# Side-chain swaps in a minibinder against a bacterial SCP2 domain protein

The target is a bacterial protein containing an SCP2 domain. Its binding site is mostly helical, with hydrophobic side chains bordered by lysine, arginine and glutamine. All structures here are computed, and every statement about binding comes from a prediction of the interface, not from a measurement.

Target sequence: MALSFPSLEWVEEFKRQINSSEGYKKAGATWTAGPVALIISAKPEIGLNEDWGIWLDLHQGICRDAKRVSFEEAQKAPFCITGGYARWKQVIKKELGPVKGMMQGKLRLKGDLPTIVRYIKASQELVECTTRIETKFLDE

Starting binder: QEDKEEVKEIIRELIKEIIDVIEDILQDDESDEEKLKKYQVAKQVAEFLISEYPDIDSDLQKTLKKLLEIIEKLIKKVEEELQ

Backbone model:
């Protein structure tokens, strides 16, 4: 059954995929830099009427919690990555690497860029996790 | 040590991404201010890799330093055009 991106069900499945990923467990094993928040910017024309934040409580190769947060709550994470719906769709489809997206201004990072670069393999594994979610996009 | 080859692979991948970004900026019809922002982020990534992995591989270090020089020249050219 396909899950809408974004939705509470999609976020729960993302957590499940992260916690069943041997690749992420290995690549993120030393991560202690705190939660990572992802913000999908509002796009009313496809039914996304508010910014939609995903909070990932990542710690030493596991996701301890995954939940929806407001834009304001997301900004409190030590790493907060913001992008439009189409950009996140490209990320999920492996058409846009996260660091490349940051360099191109397609994703905006609030946080320490060098730390993200050091853990790029972990970022790639998180993207792999999203590819395992049977996803239904709002604009299709 | 055992991860040294993994780090080299990561650096090669990031070098390719930096080159792709530079090529995109050169082909895009966007403002000089937007080009400058993108070059500055690419510069930051290159500088970090040079400083973080000084002894990883002499050829990769040479490539990163050359890439940084290219980025710095492009930044200077854009800054001159903003005059």
């Amino acid at each position: 059954m396909a899950l809408s991106f974004p939705s509470l069900e999609w976020v729960e499945e993302f957590k499940r995929q992260i916690n069943s990923s041997e690749g992420y467990k290995k690549a993120g094993a030393t991560w202690t830099a705190g939660p990572v928040a992802l913000i999908i910017s509002a796009k009313p024309e496809i039914g996304l009427n508010e910014d939609w934040g995903i909070w990932l409580d990542l710690h030493q190769g596991i996701c301890r919690d995954a939940k929806r947060v407001s834009f304001e709550e997301a900004q409190k994470a030590p790493f907060c990555i913001t992008g439009g719906y189409a950009r996140w769709k490209q990320v999920i489809k492996k058409e846009l690497g996260p660091v490349k997206g940051m360099m191109q201004g397609k994703l905006r990072l609030k946080g320490d860029l060098p730390t993200i670069v050091r853990y790029i393999k972990a970022s790639q594994e998180l993207v792999e996790c999203t590819t395992r979610i049977e996803t239904k996009f709002l604009d299709e | 040590q055992e991860d040294k080859e993994e780090v080299k692979e990561i650096i090669r991948e990031l070098i390719k991404e930096i080159i792709d970004v530079i090529e995109d900026i050169l082909q895009d019809d966007e403002s000089d201010e937007e080009k400058l922002k993108k070059y500055q982020v690419a510069k930051q990534v290159a500088e970090f890799l040079i400083s973080e992995y000084p002894d990883i591989d002499s050829d990769l270090q040479k490539t990163l330093k050359k890439l940084l020089e290219i980025i710095e020249k492009l930044i200077k050219k854009v800054e001159e055009e903003l005059q």

The binder has 83 residues, so any higher residue number belongs to the target. Its first two helices face the site. Each step applies one or more swaps to the parent, meaning the best design so far.

## Step 1: V21→T, V45→T, F48→Y, E52→D

This variant is predicted to bind much more weakly than the starting design, and has no reliable pose. In the parent, V21 and V45 rest on target M103, F48 covers P114, V117 and R118, and E52 pairs with R118. Adding hydroxyls to a largely hydrophobic contact may be costly, though no swap is tested alone.

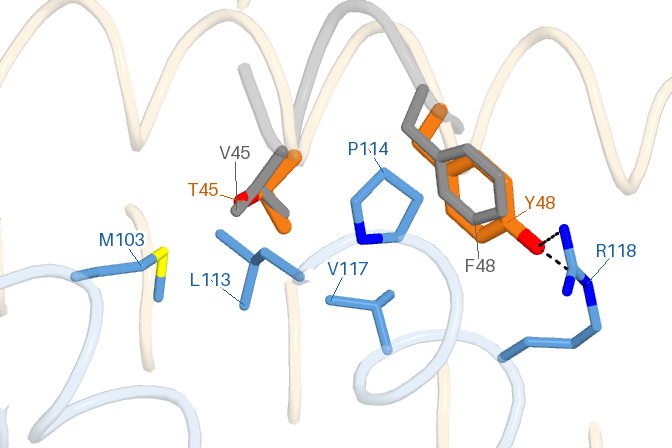
F48→Y and V45→T near target M103, P114, V117 and R118, with old side chains gray, new ones orange and target residues blue. In every panel, a dashed line is a polar contact in that particular model; the text counts only contacts that most of the models share.

## Step 2: E2→L

With E2→L, the design is predicted to bind more tightly and becomes the parent. The glutamate, in the binder's N-terminal loop, has no lasting target contact. Leucine lies against target K121, probably using the hydrocarbon stretch of the lysine side chain.

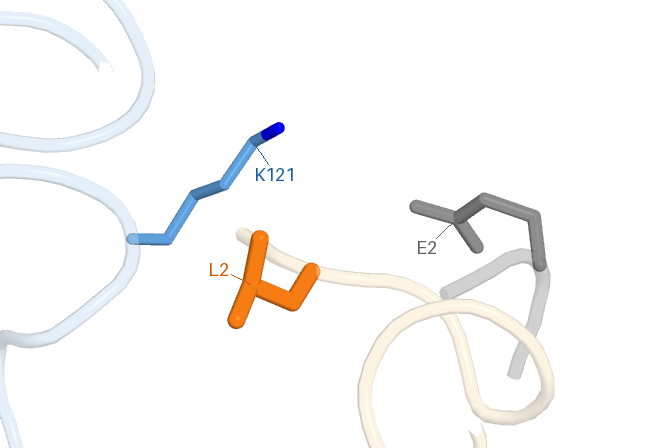
E2→L beside target K121, with the old binder laid onto the new pose.

## Step 3: E17→D, D24→E, D28→S, K37→H

Predicted binding tightens, and all four swaps carry forward. On helix 1, D17 keeps the glutamate's packing against target K100 and adds a salt bridge. E24 preserves the hydrogen bond to Q104, while positions 28 and 37 form no steady contact before or after. The new bridge is a plausible cause, but it is not isolated.

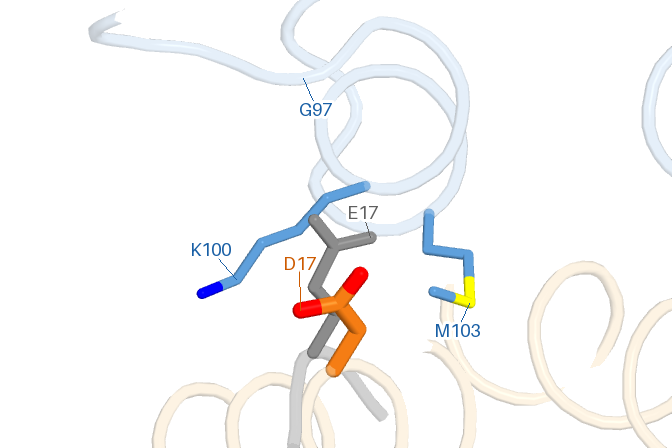
E17→D near target K100 and M103.

## Step 4: I10→M, D17→Y, V21→R, V41→M

The result is predicted to bind far more weakly, with no dependable pose. Tyrosine removes an acid paired with target K100, and arginine puts a positive charge where V21 meets M103. The methionines replace compact branched side chains against I120 and M103. Any of these could contribute.

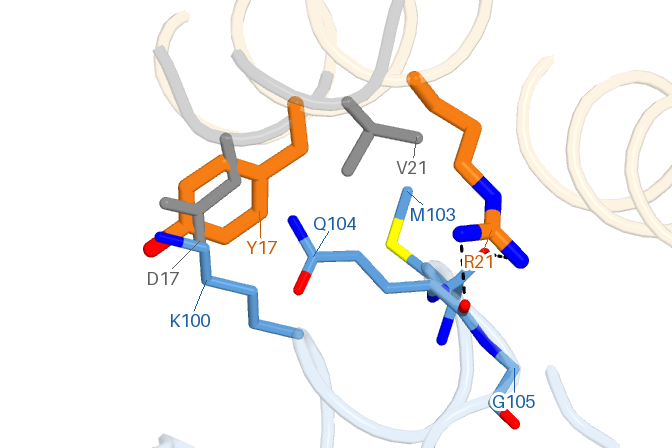
V21→R and D17→Y near target K100, M103 and Q104.

## Step 5: L14→R, I18→V, E24→Q, L49→F

Together, these swaps weaken predicted binding. R14 still meets target I120 but loses the leucine's contact with V99, suggesting that this hydrophobic spot suits arginine poorly. V18 stays on M103, Q24 still hydrogen-bonds to Q104, and F49 on helix 2 packs against V117, which leucine only grazes.

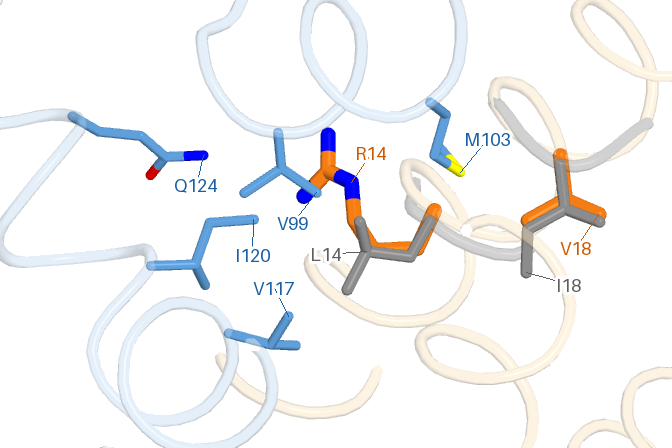
L14→R and I18→V near target V99, M103 and I120.

## Step 6: D17→N, K38→R, Q44→R, E52→S

This design is predicted to bind much more weakly. N17 cannot form the salt bridge to target K100, and S52 lets go of R118. R38 adds a hydrogen bond to the M103 backbone, and R44 keeps the contact with L113. Trading acids for neutral residues while adding positive charge probably suits this basic site badly.

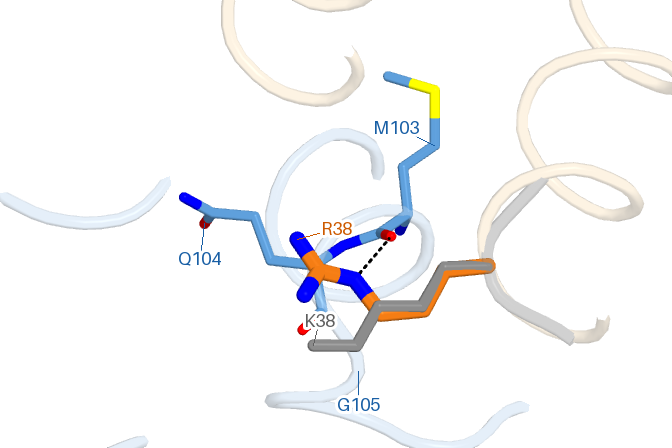
K38→R beside target M103, Q104 and G105.

## Step 7: I10→F, D20→L, V41→T, Q44→N

Predicted binding falls sharply. F10 reaches target V117 as well as I120, and T41 stays on M103, but L20 gives up the K100 salt bridge and the shorter N44 hardly reaches L113. Binder L14 also loses I120 and D17 loses its bridge, so the disturbance extends beyond the swapped positions.

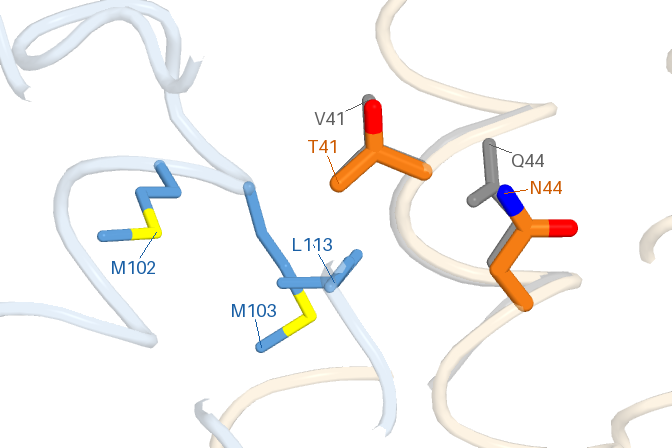
V41→T and Q44→N near target M102, M103 and L113.

## Step 8: E13→R, L14→F, D20→R, L49→E

The variant is expected to bind far more weakly, and its pose is uncertain. R20 replaces an acidic partner of target K100 with a like charge, and F14 adds bulk where leucine meets V99 and I120. Positions 13 and 49 only brush Q124 and V117 in the parent. Repulsion and crowding are both possible explanations.

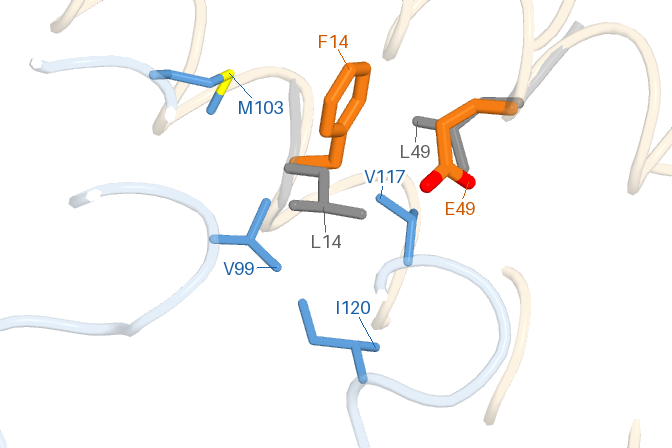
L14→F and L49→E near target V99, V117 and I120, with the variant laid onto the parent's pose.

## Step 9: V45→Y

On its own, V45→Y is predicted to make binding much weaker. Valine on helix 2 touches target M103, and tyrosine extends to L113 and V117 too. Elsewhere, E13 gains a hydrogen bond to Q124 and V21 reaches Q104, but the L2–K121 contact, the D17–K100 bridge and K38's bond to the Q104 backbone disappear. The large ring appears to shift how the binder sits.

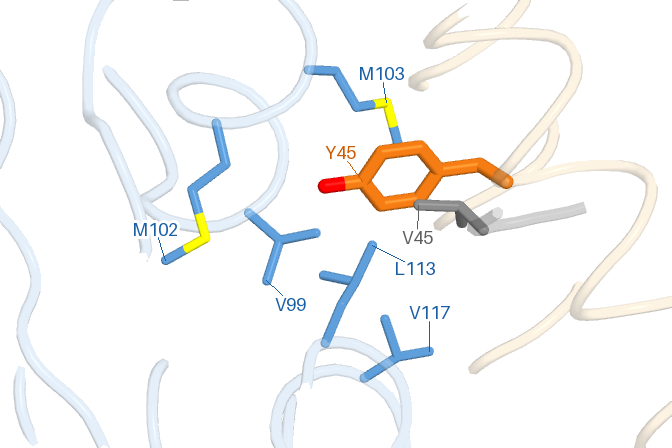
V45→Y among target M103, L113 and V117.

## Step 10: L2→E, L14→I, D17→A, D20→Y

Much weaker binding is predicted for this combination. E2 leaves target K121, and I14 keeps I120 but misses V99. A17 and Y20 both touch K100, yet neither can pair with its charge. Added packing by Y20 and V21 on Q104, and by V45 on L113, apparently does not compensate.

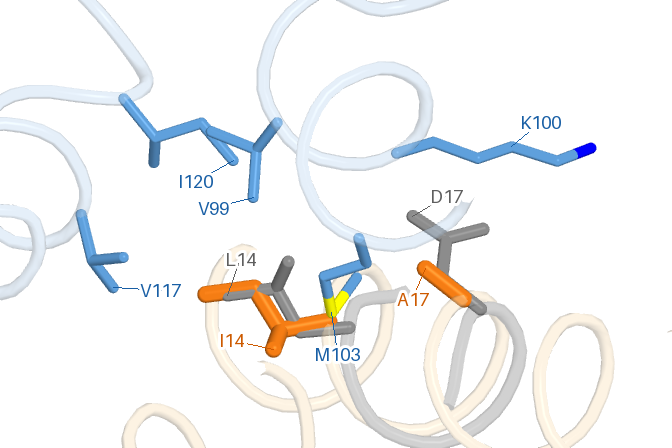
L14→I and D17→A near target V99, K100 and I120.

## Step 11: E13→L, V21→I, F48→I, E52→D

These swaps are predicted to loosen binding. I48 holds target P114 and V117 and picks up L113, but loses the phenylalanine's contact with R118. D52 keeps the R118 salt bridge, I21 adds Q104, and L13 remains marginal at Q124. Losing the flat ring against the arginine may matter.

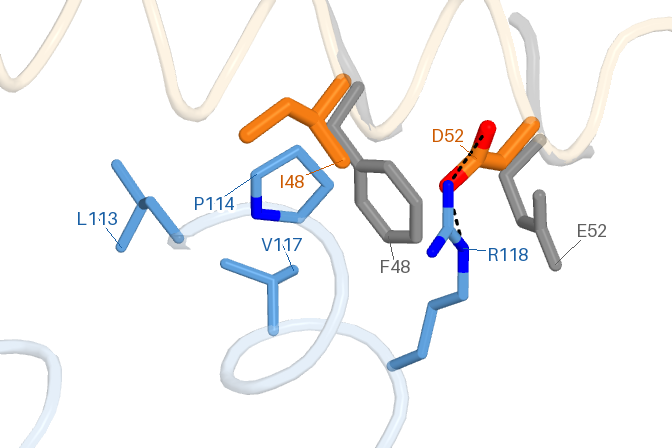
F48→I and E52→D near target L113, P114, V117 and R118.

## Step 12: L2→D, E24→T, A42→M, E52→W

Predicted binding is about the same, and the parent stays. D2 and T24 lose target K121 and Q104, while W52 lies against R118 in place of a salt bridge. M42 packs against M103, which alanine scarcely touches. Binder E6 and I10 now meet K121, and V21 meets K100, so gains may offset losses.

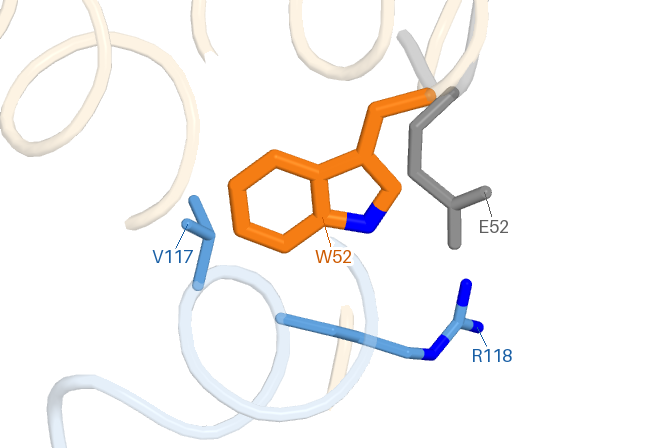
E52→W beside target V117 and R118.

## Step 13: D57→N

D57→N leaves predicted binding essentially unchanged and is not kept. Neither side chain at this binder loop position has a steady target contact, which fits the charge mattering little here.

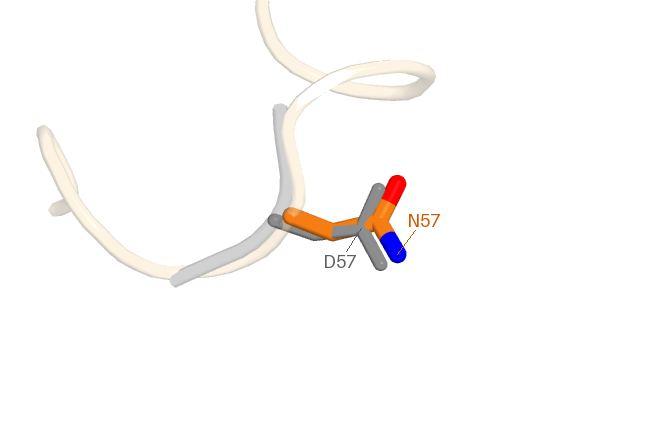
D57→N, with no target residue close enough to draw.

## Step 14: L2→E, D20→Y, E24→L, F48→W

The design is predicted to bind far more weakly. E2 loses target K121, Y20 trades the K100 bridge for packing on Q104, and L24 cannot hydrogen-bond to Q104. W48 keeps the phenylalanine's partners. Although E6 gains a bridge to K121, D17 and E52 lose theirs, and this broad loss of polar contacts is a likely cause.

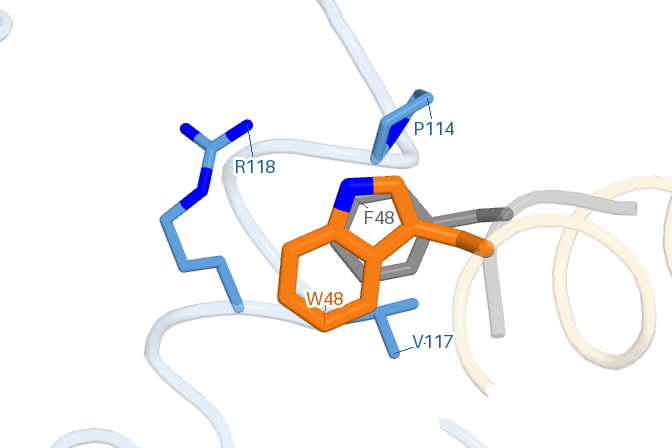
F48→W near target P114, V117 and R118.

## Step 15: D20→E

With D20→E, predicted binding holds about level, so the parent keeps aspartate. Both acids form the salt bridge to target K100, suggesting that this helix 1 position tolerates either length.

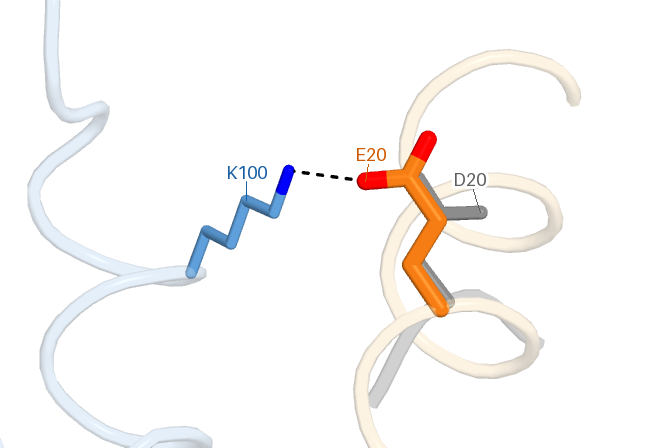
D20→E beside target K100.

## Step 16: D59→E

D59→E makes little difference to predicted binding and is not carried forward. The position lies on helix 3, where neither acid engages the target steadily.

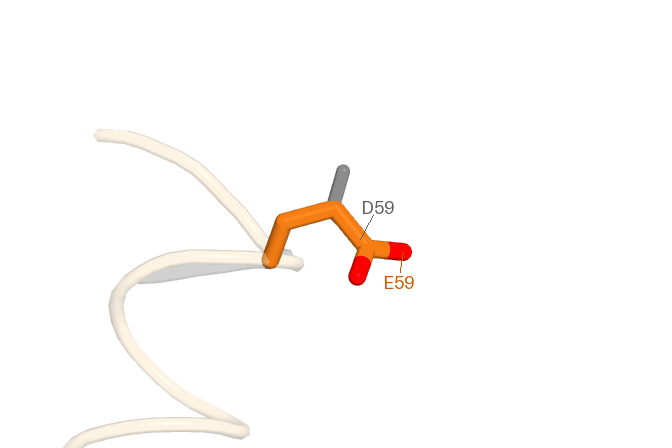
D59→E, with no target residue within drawing range.

## Step 17: I18→M, E24→N, A42→G, E52→D

Here the binder is predicted to hold much more weakly. N24 loses the hydrogen bond to target Q104, but M18 keeps M103, D52 keeps its R118 bridge, G42 still grazes M103, and V21 gains Q104. These contacts hardly explain so large a drop. Glycine may destabilize helix 2.

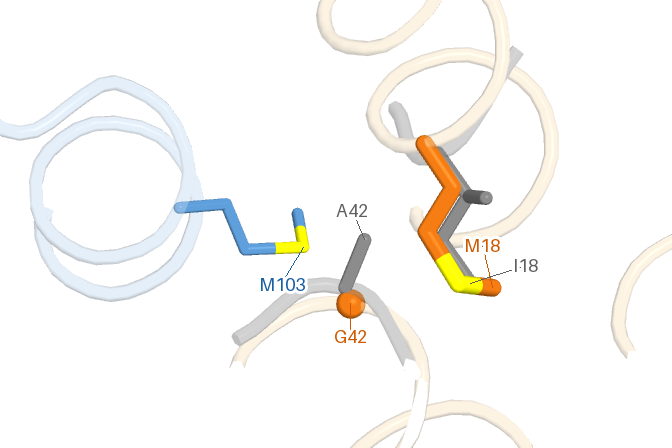
I18→M and A42→G around target M103.

## Step 18: F48→W

By itself, F48→W is predicted to bind more weakly than the parent. Tryptophan meets the same target residues, P114, V117 and R118, so the contacts do not explain the loss. The larger ring may fit less well.

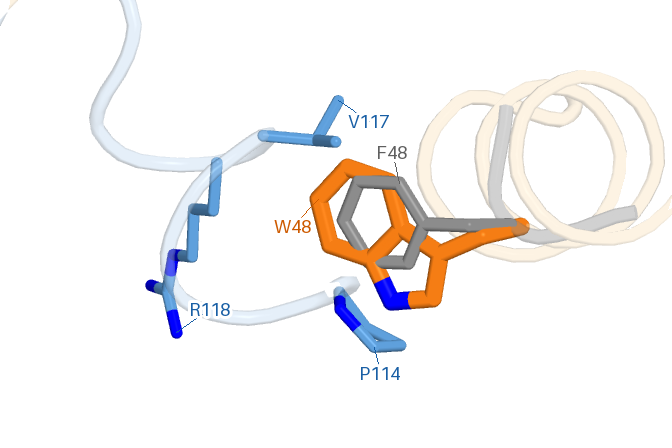
F48→W against target P114, V117 and R118.

## The resulting design

The best design is the parent from step 3, carrying E2→L, E17→D, D24→E, D28→S and K37→H. It is predicted to bind much more tightly than the starting binder, and its modelled interface is confident.

Final sequence: QLDKEEVKEIIRELIKDIIDVIEEILQSDESDEEKLHKYQVAKQVAEFLISEYPDIDSDLQKTLKKLLEIIEKLIKKVEEELQ

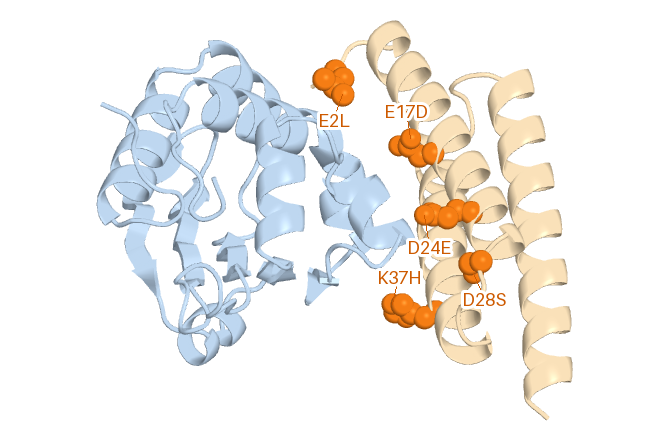
The final complex, with the target pale blue, the binder pale orange and side chains that differ from the start as orange spheres.

## What this target wants

The predictions favor a close-fitting hydrophobic center. Binder I18, V21, V41 and V45 surround target M103, L14 meets V99 and I120, and I10 also rests on I120. Position 45 appears to need a compact side chain. At position 48, phenylalanine covers P114, V117 and R118 and is favored over tryptophan.

Around this center, they favor acids facing target K100: aspartate at 17, and aspartate or glutamate at 20. E24 and K38 hydrogen-bond to Q104, Q44 rests on L113, and E52 pairs with R118. Leucine at position 2 helps, apparently by packing on K121. The contacts at 2, 24 and 52 seem replaceable when others form, while conservative swaps at 57 and 59 change little.

The predictions disfavor larger rings at 45 and 48, even when contacts are kept or added. They also argue against losing the K100 salt bridges or placing polar or charged side chains in the hydrophobic center, although that evidence comes mostly from combined swaps.